The target is 3,4-dihydroxy-2-butanone-4-phosphate synthase from Mycobacteriales.

Target sequence: MTVLLERATPAQDSSHIAHEVFDDVRGGRPVVVSDVESGRVVLALAAEPATTEEMAFVIRFGSGLVTVSLPADRCRVLGLPPMLPAGDVTPGAPTDFAVSVDAVAGVGTGISAADRARTLRALADDRLGHADFTRPGHVLVVGVAADAAASYGRARELGEVACRTGLSGVVAFTDLVSVRDETQMADAGEAFEFADEHGLRVVTVQQIRGTAAS

Starting minibinder sequence: MSKYDYEEIKIEAYHGLYNLKLKEEHPGQMAQMERGLKFYKGQLEKIKEDPDFADNVPEIEELIEIIDEVLS

Every structure and outcome here is a computed prediction, and none has been measured.

## Variant 1

Q: The binder's Gln29 rests against target Ile111, while its Phe39 nestles among target Ser63, Asp175, Val177, Gln184 and Met185. What does Gln29Glu + Phe39Lys do?

A: The variant is predicted to bind worse than the starting design, and it cannot be placed reliably on the target. Losing the aromatic ring is a plausible cause, but this pair alone cannot tell the two mutations apart.

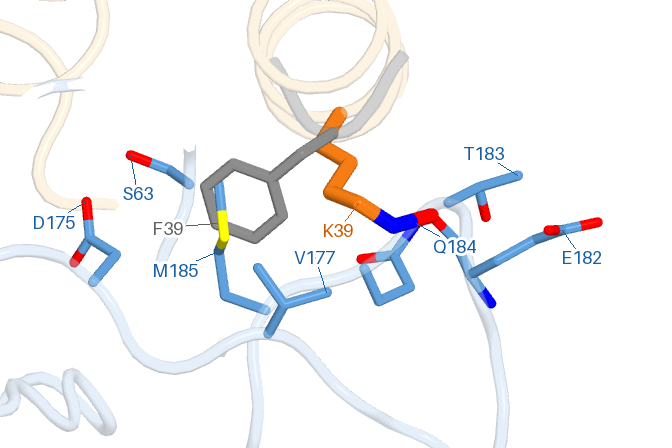
Phe39Lys near target Ser63, Asp175, Val177 and Met185, with the old side chain gray, the new one orange and target residues blue. Only one of the repeated predictions is pictured each time, with dashes for its possible hydrogen bonds; the text counts only contacts that most of the models share.

## Variant 2

Q: Binder Tyr18 lies against target Pro136. How does Tyr18Met fare?

A: It is predicted to be harmless, with no gain. Methionine still touches Pro136, suggesting that a ring is optional here. Elsewhere, binder Asn19 meets target His138, and binder Glu12 loses its salt bridge to target Arg154.

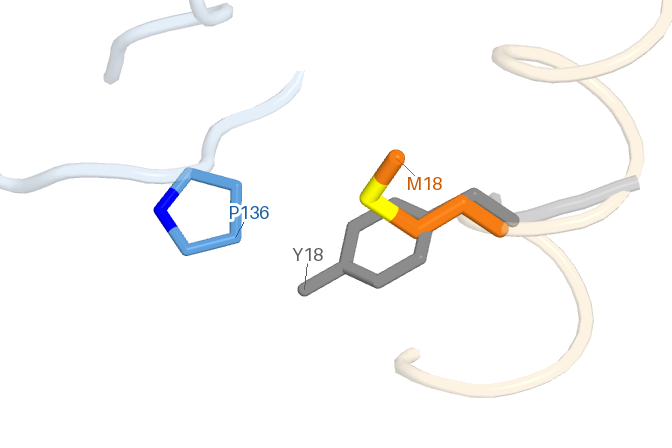
Tyr18Met beside target Pro136.

## Variant 3

Q: Glu7, in the binder's first helix, has no lasting contact with the target. What follows from Glu7Gln?

A: Predicted binding stays about the same. Glutamine reaches target Ala93 and Pro94, but these contacts apparently add little.

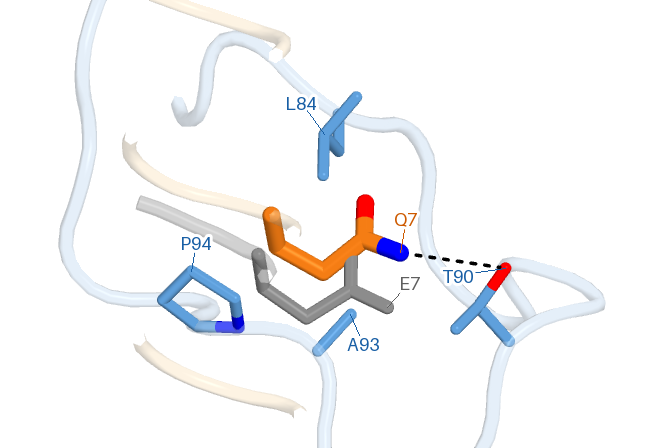
Glu7Gln near target Leu84, Thr90, Ala93 and Pro94.

## Variant 4

Q: Phe39, in the binder's second helix, occupies the target patch around Ser63, Val177 and Met185. What does Phe39Lys do alone?

A: It is predicted to diminish binding sharply, leaving no dependable binding pose. A flexible, charged chain probably cannot replace the ring's broad nonpolar surface. The contacts do not explain why the penalty is milder alongside Gln29Glu.

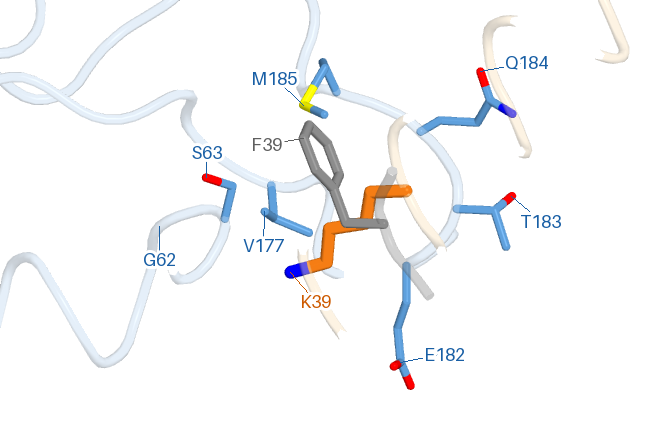
Phe39Lys among target Ser63, Val177, Thr183, Gln184 and Met185.

## Variant 5

Q: Binder Gln32, in the second helix, leans on target Ile59. What is the effect of Gln32His?

A: The variant is predicted to bind about as well as the starting design. Histidine keeps Ile59 and adds target Arg60, while binder Met33 reaches target Gly64, all without evident benefit.

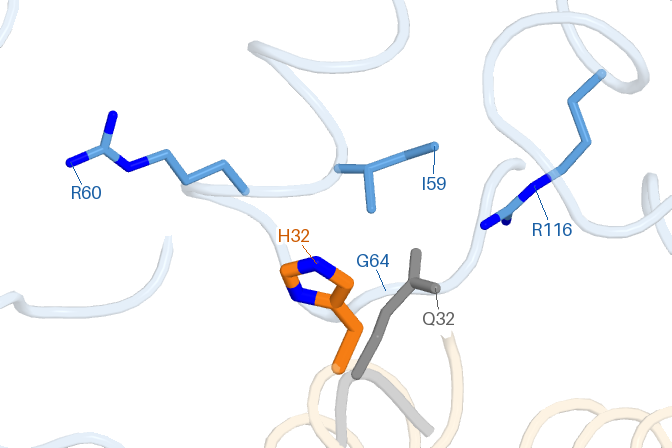
Gln32His with target Ile59, Arg60, Gly64 and Arg116.

## Variant 6

Q: Farther along that helix, binder Lys46 only grazes target Gln184. How does Lys46Met compare?

A: The mutation is predicted to be harmless. Methionine brushes Gln184 just as lightly, so this position probably lies at the margin of the interface.

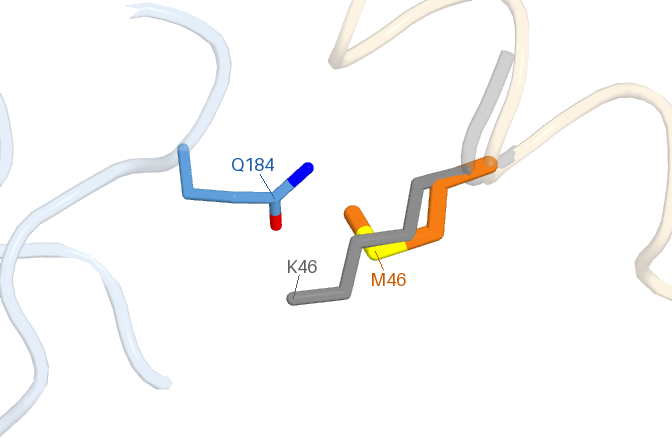
Lys46Met beside target Gln184.

## Variant 7

Q: Binder Arg35, in the second helix, makes faint contact with target Arg60 and Glu182. What happens with Arg35Glu?

A: This variant is predicted to bind far worse, and its position on the target becomes uncertain. Reversing the charge may turn attraction to Glu182 into repulsion, since charges interact even without close packing.

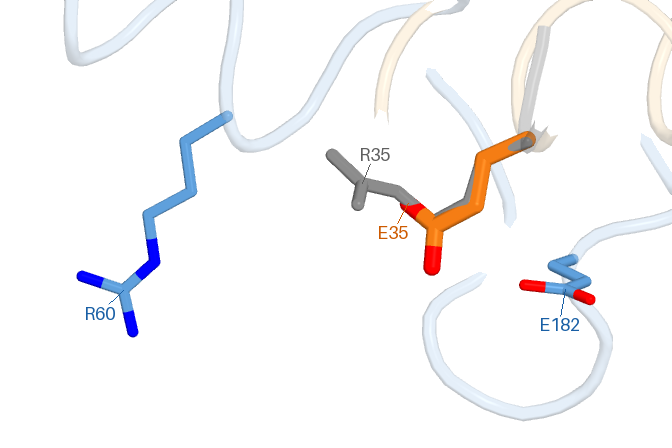
Arg35Glu laid onto the earlier design's pose, near target Arg60 and Glu182.

## Variant 8

Q: Binder Tyr40 sits against target Ser63 and Leu65 and hydrogen-bonds to the serine. What does Tyr40Glu change?

A: Predicted binding holds roughly level. Glutamate keeps Leu65, loses Ser63 and approaches the like-charged target Asp175, and the salt bridge from binder Glu12 to target Arg154 disappears. New hydrogen bonds may compensate, linking binder Glu8 to target Tyr152 and binder Arg35 to the backbone of target Ile59.

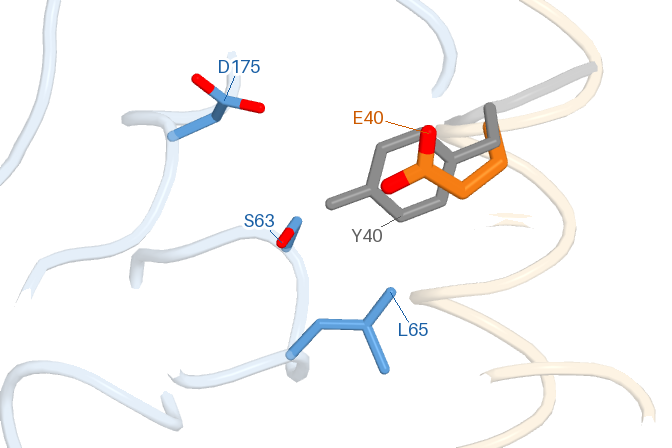
Tyr40Glu with target Ser63, Leu65 and Asp175.

## Variant 9

Q: The best design so far is still the starting one, whose Gln32 touches target Ile59. How does Gln32Phe fare?

A: It is predicted to be harmful, and no trustworthy pose emerges. Since histidine is tolerated here, the trouble may be phenylalanine's greater bulk or its lack of polar groups.

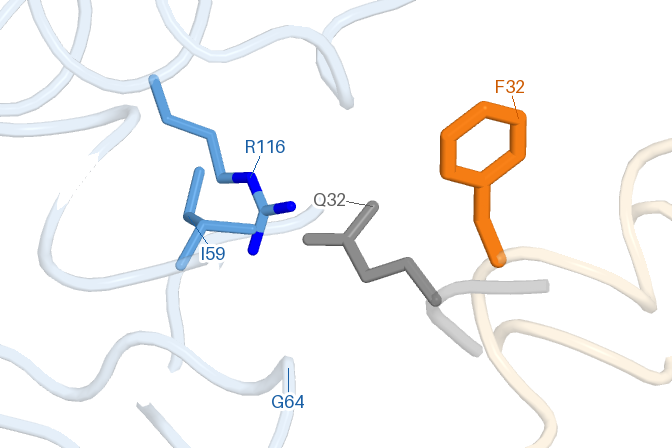
Gln32Phe laid onto the earlier design's pose, near target Ile59, Gly64 and Arg116.

## Variant 10

Q: Glu12, in the binder's first helix, forms salt bridges with target Arg40 and Arg154, touches target Leu65 and lies near target Asp175. What does Glu12Leu do?

A: It is predicted to boost binding greatly, and this variant becomes the best design so far. Leucine settles against target Leu65 and Leu140, and binder Tyr40 gains contact with Asp175. Nonpolar packing, perhaps aided by removing a negative charge near Asp175, seems to outweigh the lost salt bridges.

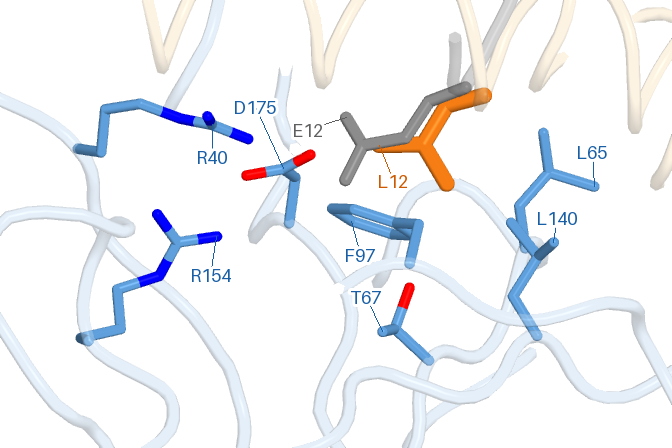
Glu12Leu among target Arg40, Leu65, Leu140, Arg154 and Asp175.

## Variant 11

Q: In the binder now carrying Leu12, Asn19 skims target Leu65, Ile111 and His138. What comes of Asn19His?

A: Little change in binding is predicted. Histidine presses against His138 and hydrogen-bonds to it and to the backbone of target Gly137. Binder His26 loses contact with target Ile111, which may cancel the gain.

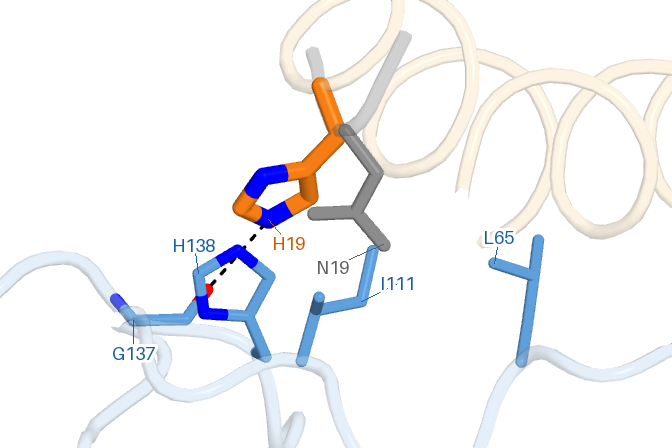
Asn19His with target Leu65, Ile111, Gly137 and His138.

## Variant 12

Q: Binder Ile9, in the first helix, is just within reach of target Arg40. What is the effect of Ile9Glu?

A: The variant is predicted to bind worse. Glutamate forms a salt bridge with Arg40, but binder Asp5 loses its own bridge to that arginine, and binder Tyr4 leaves target Gly153. The new charge may simply compete with an existing partner, and contacts gained by binder Tyr18, Gln32 and Arg35 apparently fail to compensate.

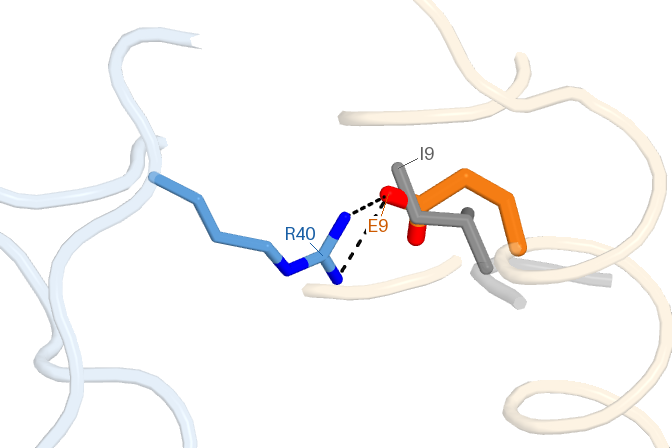
Ile9Glu beside target Arg40.

## Variant 13

Q: Binder Ile11 fits against target Met83, Pro94, Phe97 and Leu140. How does Ile11Ala compare?

A: It is predicted to be harmless. Alanine retains only Phe97, and binder Tyr4 loses Pro94. However, binder Glu7 now touches target Val89 and hydrogen-bonds to target Thr90, possibly offsetting the lost packing.

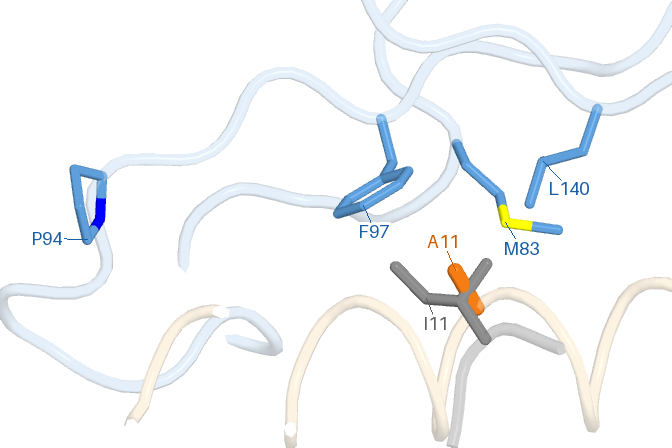
Ile11Ala with target Met83, Pro94, Phe97 and Leu140.

## Variant 14

Q: Binder Tyr18 still rests on target Pro136. What happens when Tyr18Phe removes its hydroxyl group?

A: The mutation is predicted to diminish binding. The Pro136 contact survives, while binder His26 parts from target Ile111. The contacts leave the result unexplained: Asn19His loses that same contact harmlessly, and Tyr18Met is tolerated in the starting design without a hydroxyl.

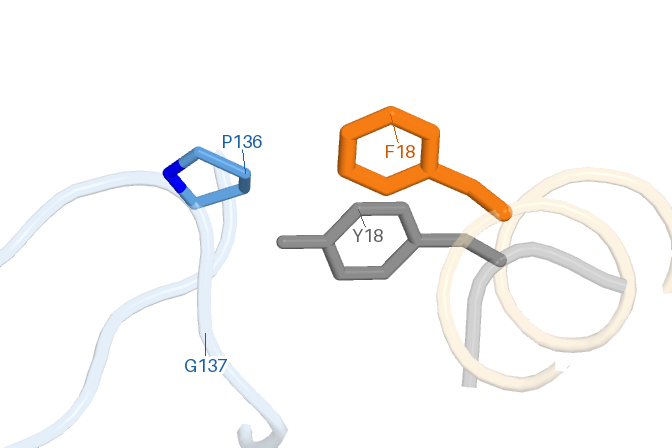
Tyr18Phe beside target Pro136 and Gly137.

## Variant 15

Q: Binder Asn19 lies loosely beside target Leu65, Ile111 and His138. What does lengthening it with Asn19Gln do?

A: The variant is predicted to bind much like the best design so far. Glutamine reaches His138 as binder Met33 loses Ile111, which looks like another even trade.

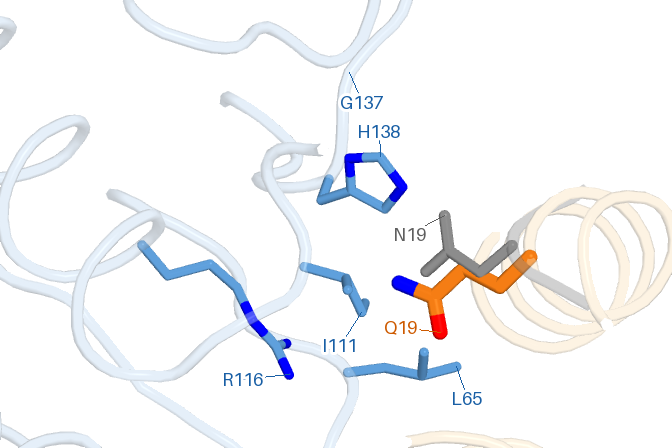
Asn19Gln near target Leu65, Ile111 and His138.

## Variant 16

Q: Binder Phe39 covers target Ser63, Asp175, Val177 and Thr183 through Met185. Its neighbor Tyr40 touches target Leu65 and hydrogen-bonds to Ser63 and Asp175. How does Phe39Gly + Tyr40Ala fare?

A: The pair is predicted to be very harmful. Glycine scarcely reaches Thr183 and Met185, alanine holds no stable contact, and binder Gln43 loses its hydrogen bond to the Thr183 backbone. Removing both rings probably costs more than binder Gln32 and Arg35 regain through new contacts. Earlier variants point toward Phe39, but neither mutation is tested alone.

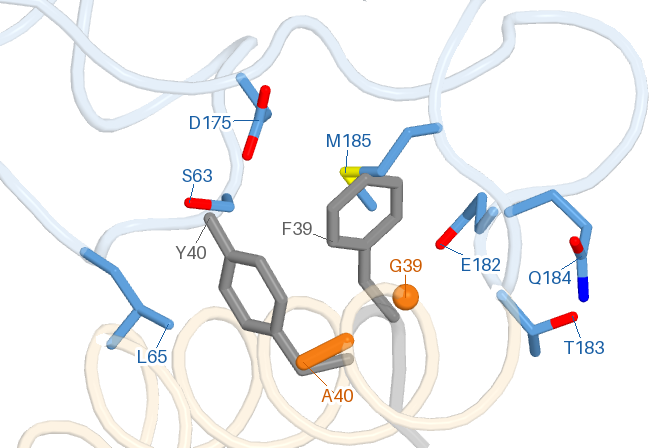
Phe39Gly + Tyr40Ala with target Ser63, Leu65, Asp175, Thr183 and Met185.

## Variant 17

Q: Leu22, late in the binder's first helix, brushes target His138. What follows from Leu22Asp?

A: The variant is predicted to bind better, so Asp22 joins Leu12 in the best design so far. Aspartate also touches His138 only lightly, and binder Tyr4 loses target Gly153, so the contacts offer no clear explanation. A small polar group may suit the histidine's surroundings better than leucine does.

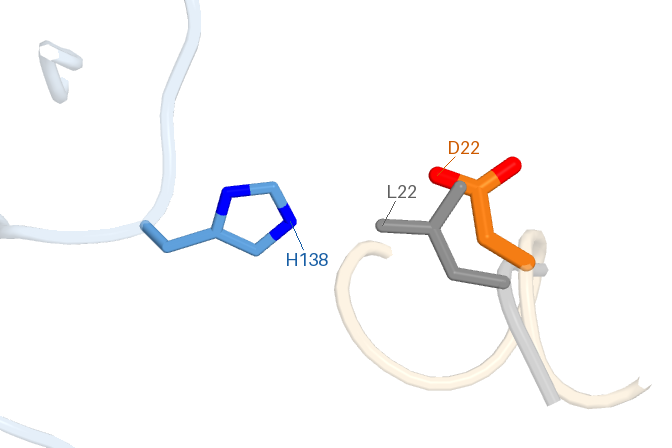
Leu22Asp beside target His138.

## Variant 18

Q: Binder Lys3 grazes target Pro91 and Gly92, and binder Glu7 now lies against target Pro94. What does Lys3Arg + Glu7Lys do?

A: Together they are predicted to be helpful, and both are kept. Arg3 has no persistent target contact, whereas Lys7 forms a salt bridge with target Asp96 and lies along target Phe97. Binder Tyr4 and Leu12 gain packing, while binder Asp5 and Ile11 lose some. The new charge pair is a plausible cause, though neither mutation is tested separately.

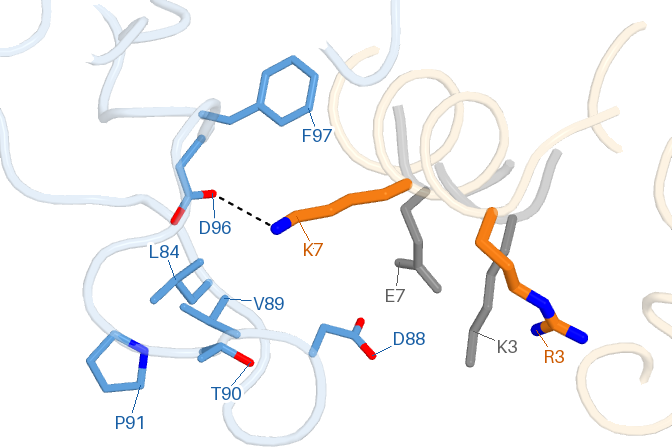
Lys3Arg + Glu7Lys near target Asp88, Pro91, Asp96 and Phe97.

## The overall best design

The best design carries Lys3Arg + Glu7Lys + Glu12Leu + Leu22Asp. It is predicted to bind far better than the start, with a confidently modelled interface.

Final sequence: MSRYDYKEIKILAYHGLYNLKDKEEHPGQMAQMERGLKFYKGQLEKIKEDPDFADNVPEIEELIEIIDEVLS

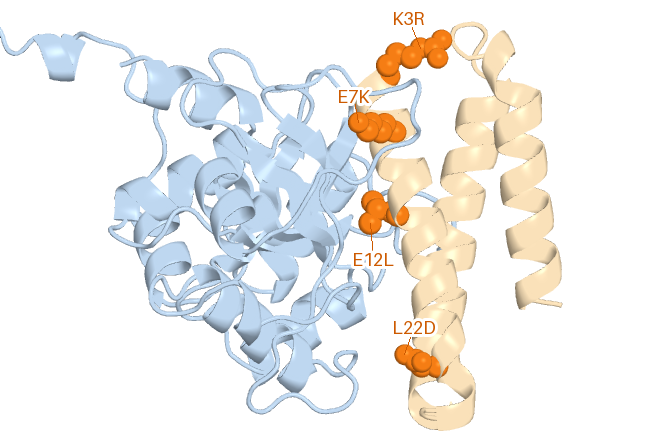
The whole final complex, with the target pale blue, the binder pale orange and the side chains that differ from the start as orange spheres.

## What this target wants from a binder

On the binder's first helix, the predictions favor a nonpolar side chain at position 12, where leucine meets target Leu65 and Leu140. Complementary charges lie nearby: binder Asp5 and Glu8 pair with target Arg40 and Arg154, and binder Lys7, introduced together with Arg3, pairs with target Asp96. Aspartate is preferred over leucine at binder position 22, and in the final model it hydrogen-bonds to target His138.

On the second helix, the predictions favor aromatic Phe39 against target Val177 and Met185, arginine over glutamate at position 35, and a polar glutamine or histidine at position 32. Binder Tyr40 and Ile11 are well connected, yet each tolerates the single replacement tried.

The binder changes that the predictions disfavor are lysine at 39, removal of both rings at 39 and 40, glutamate at 35 or 9, and phenylalanine at 18 or 32. An added hydrogen bond or salt bridge, as at positions 19 and 9, need not improve predicted binding when existing contacts are lost along with it.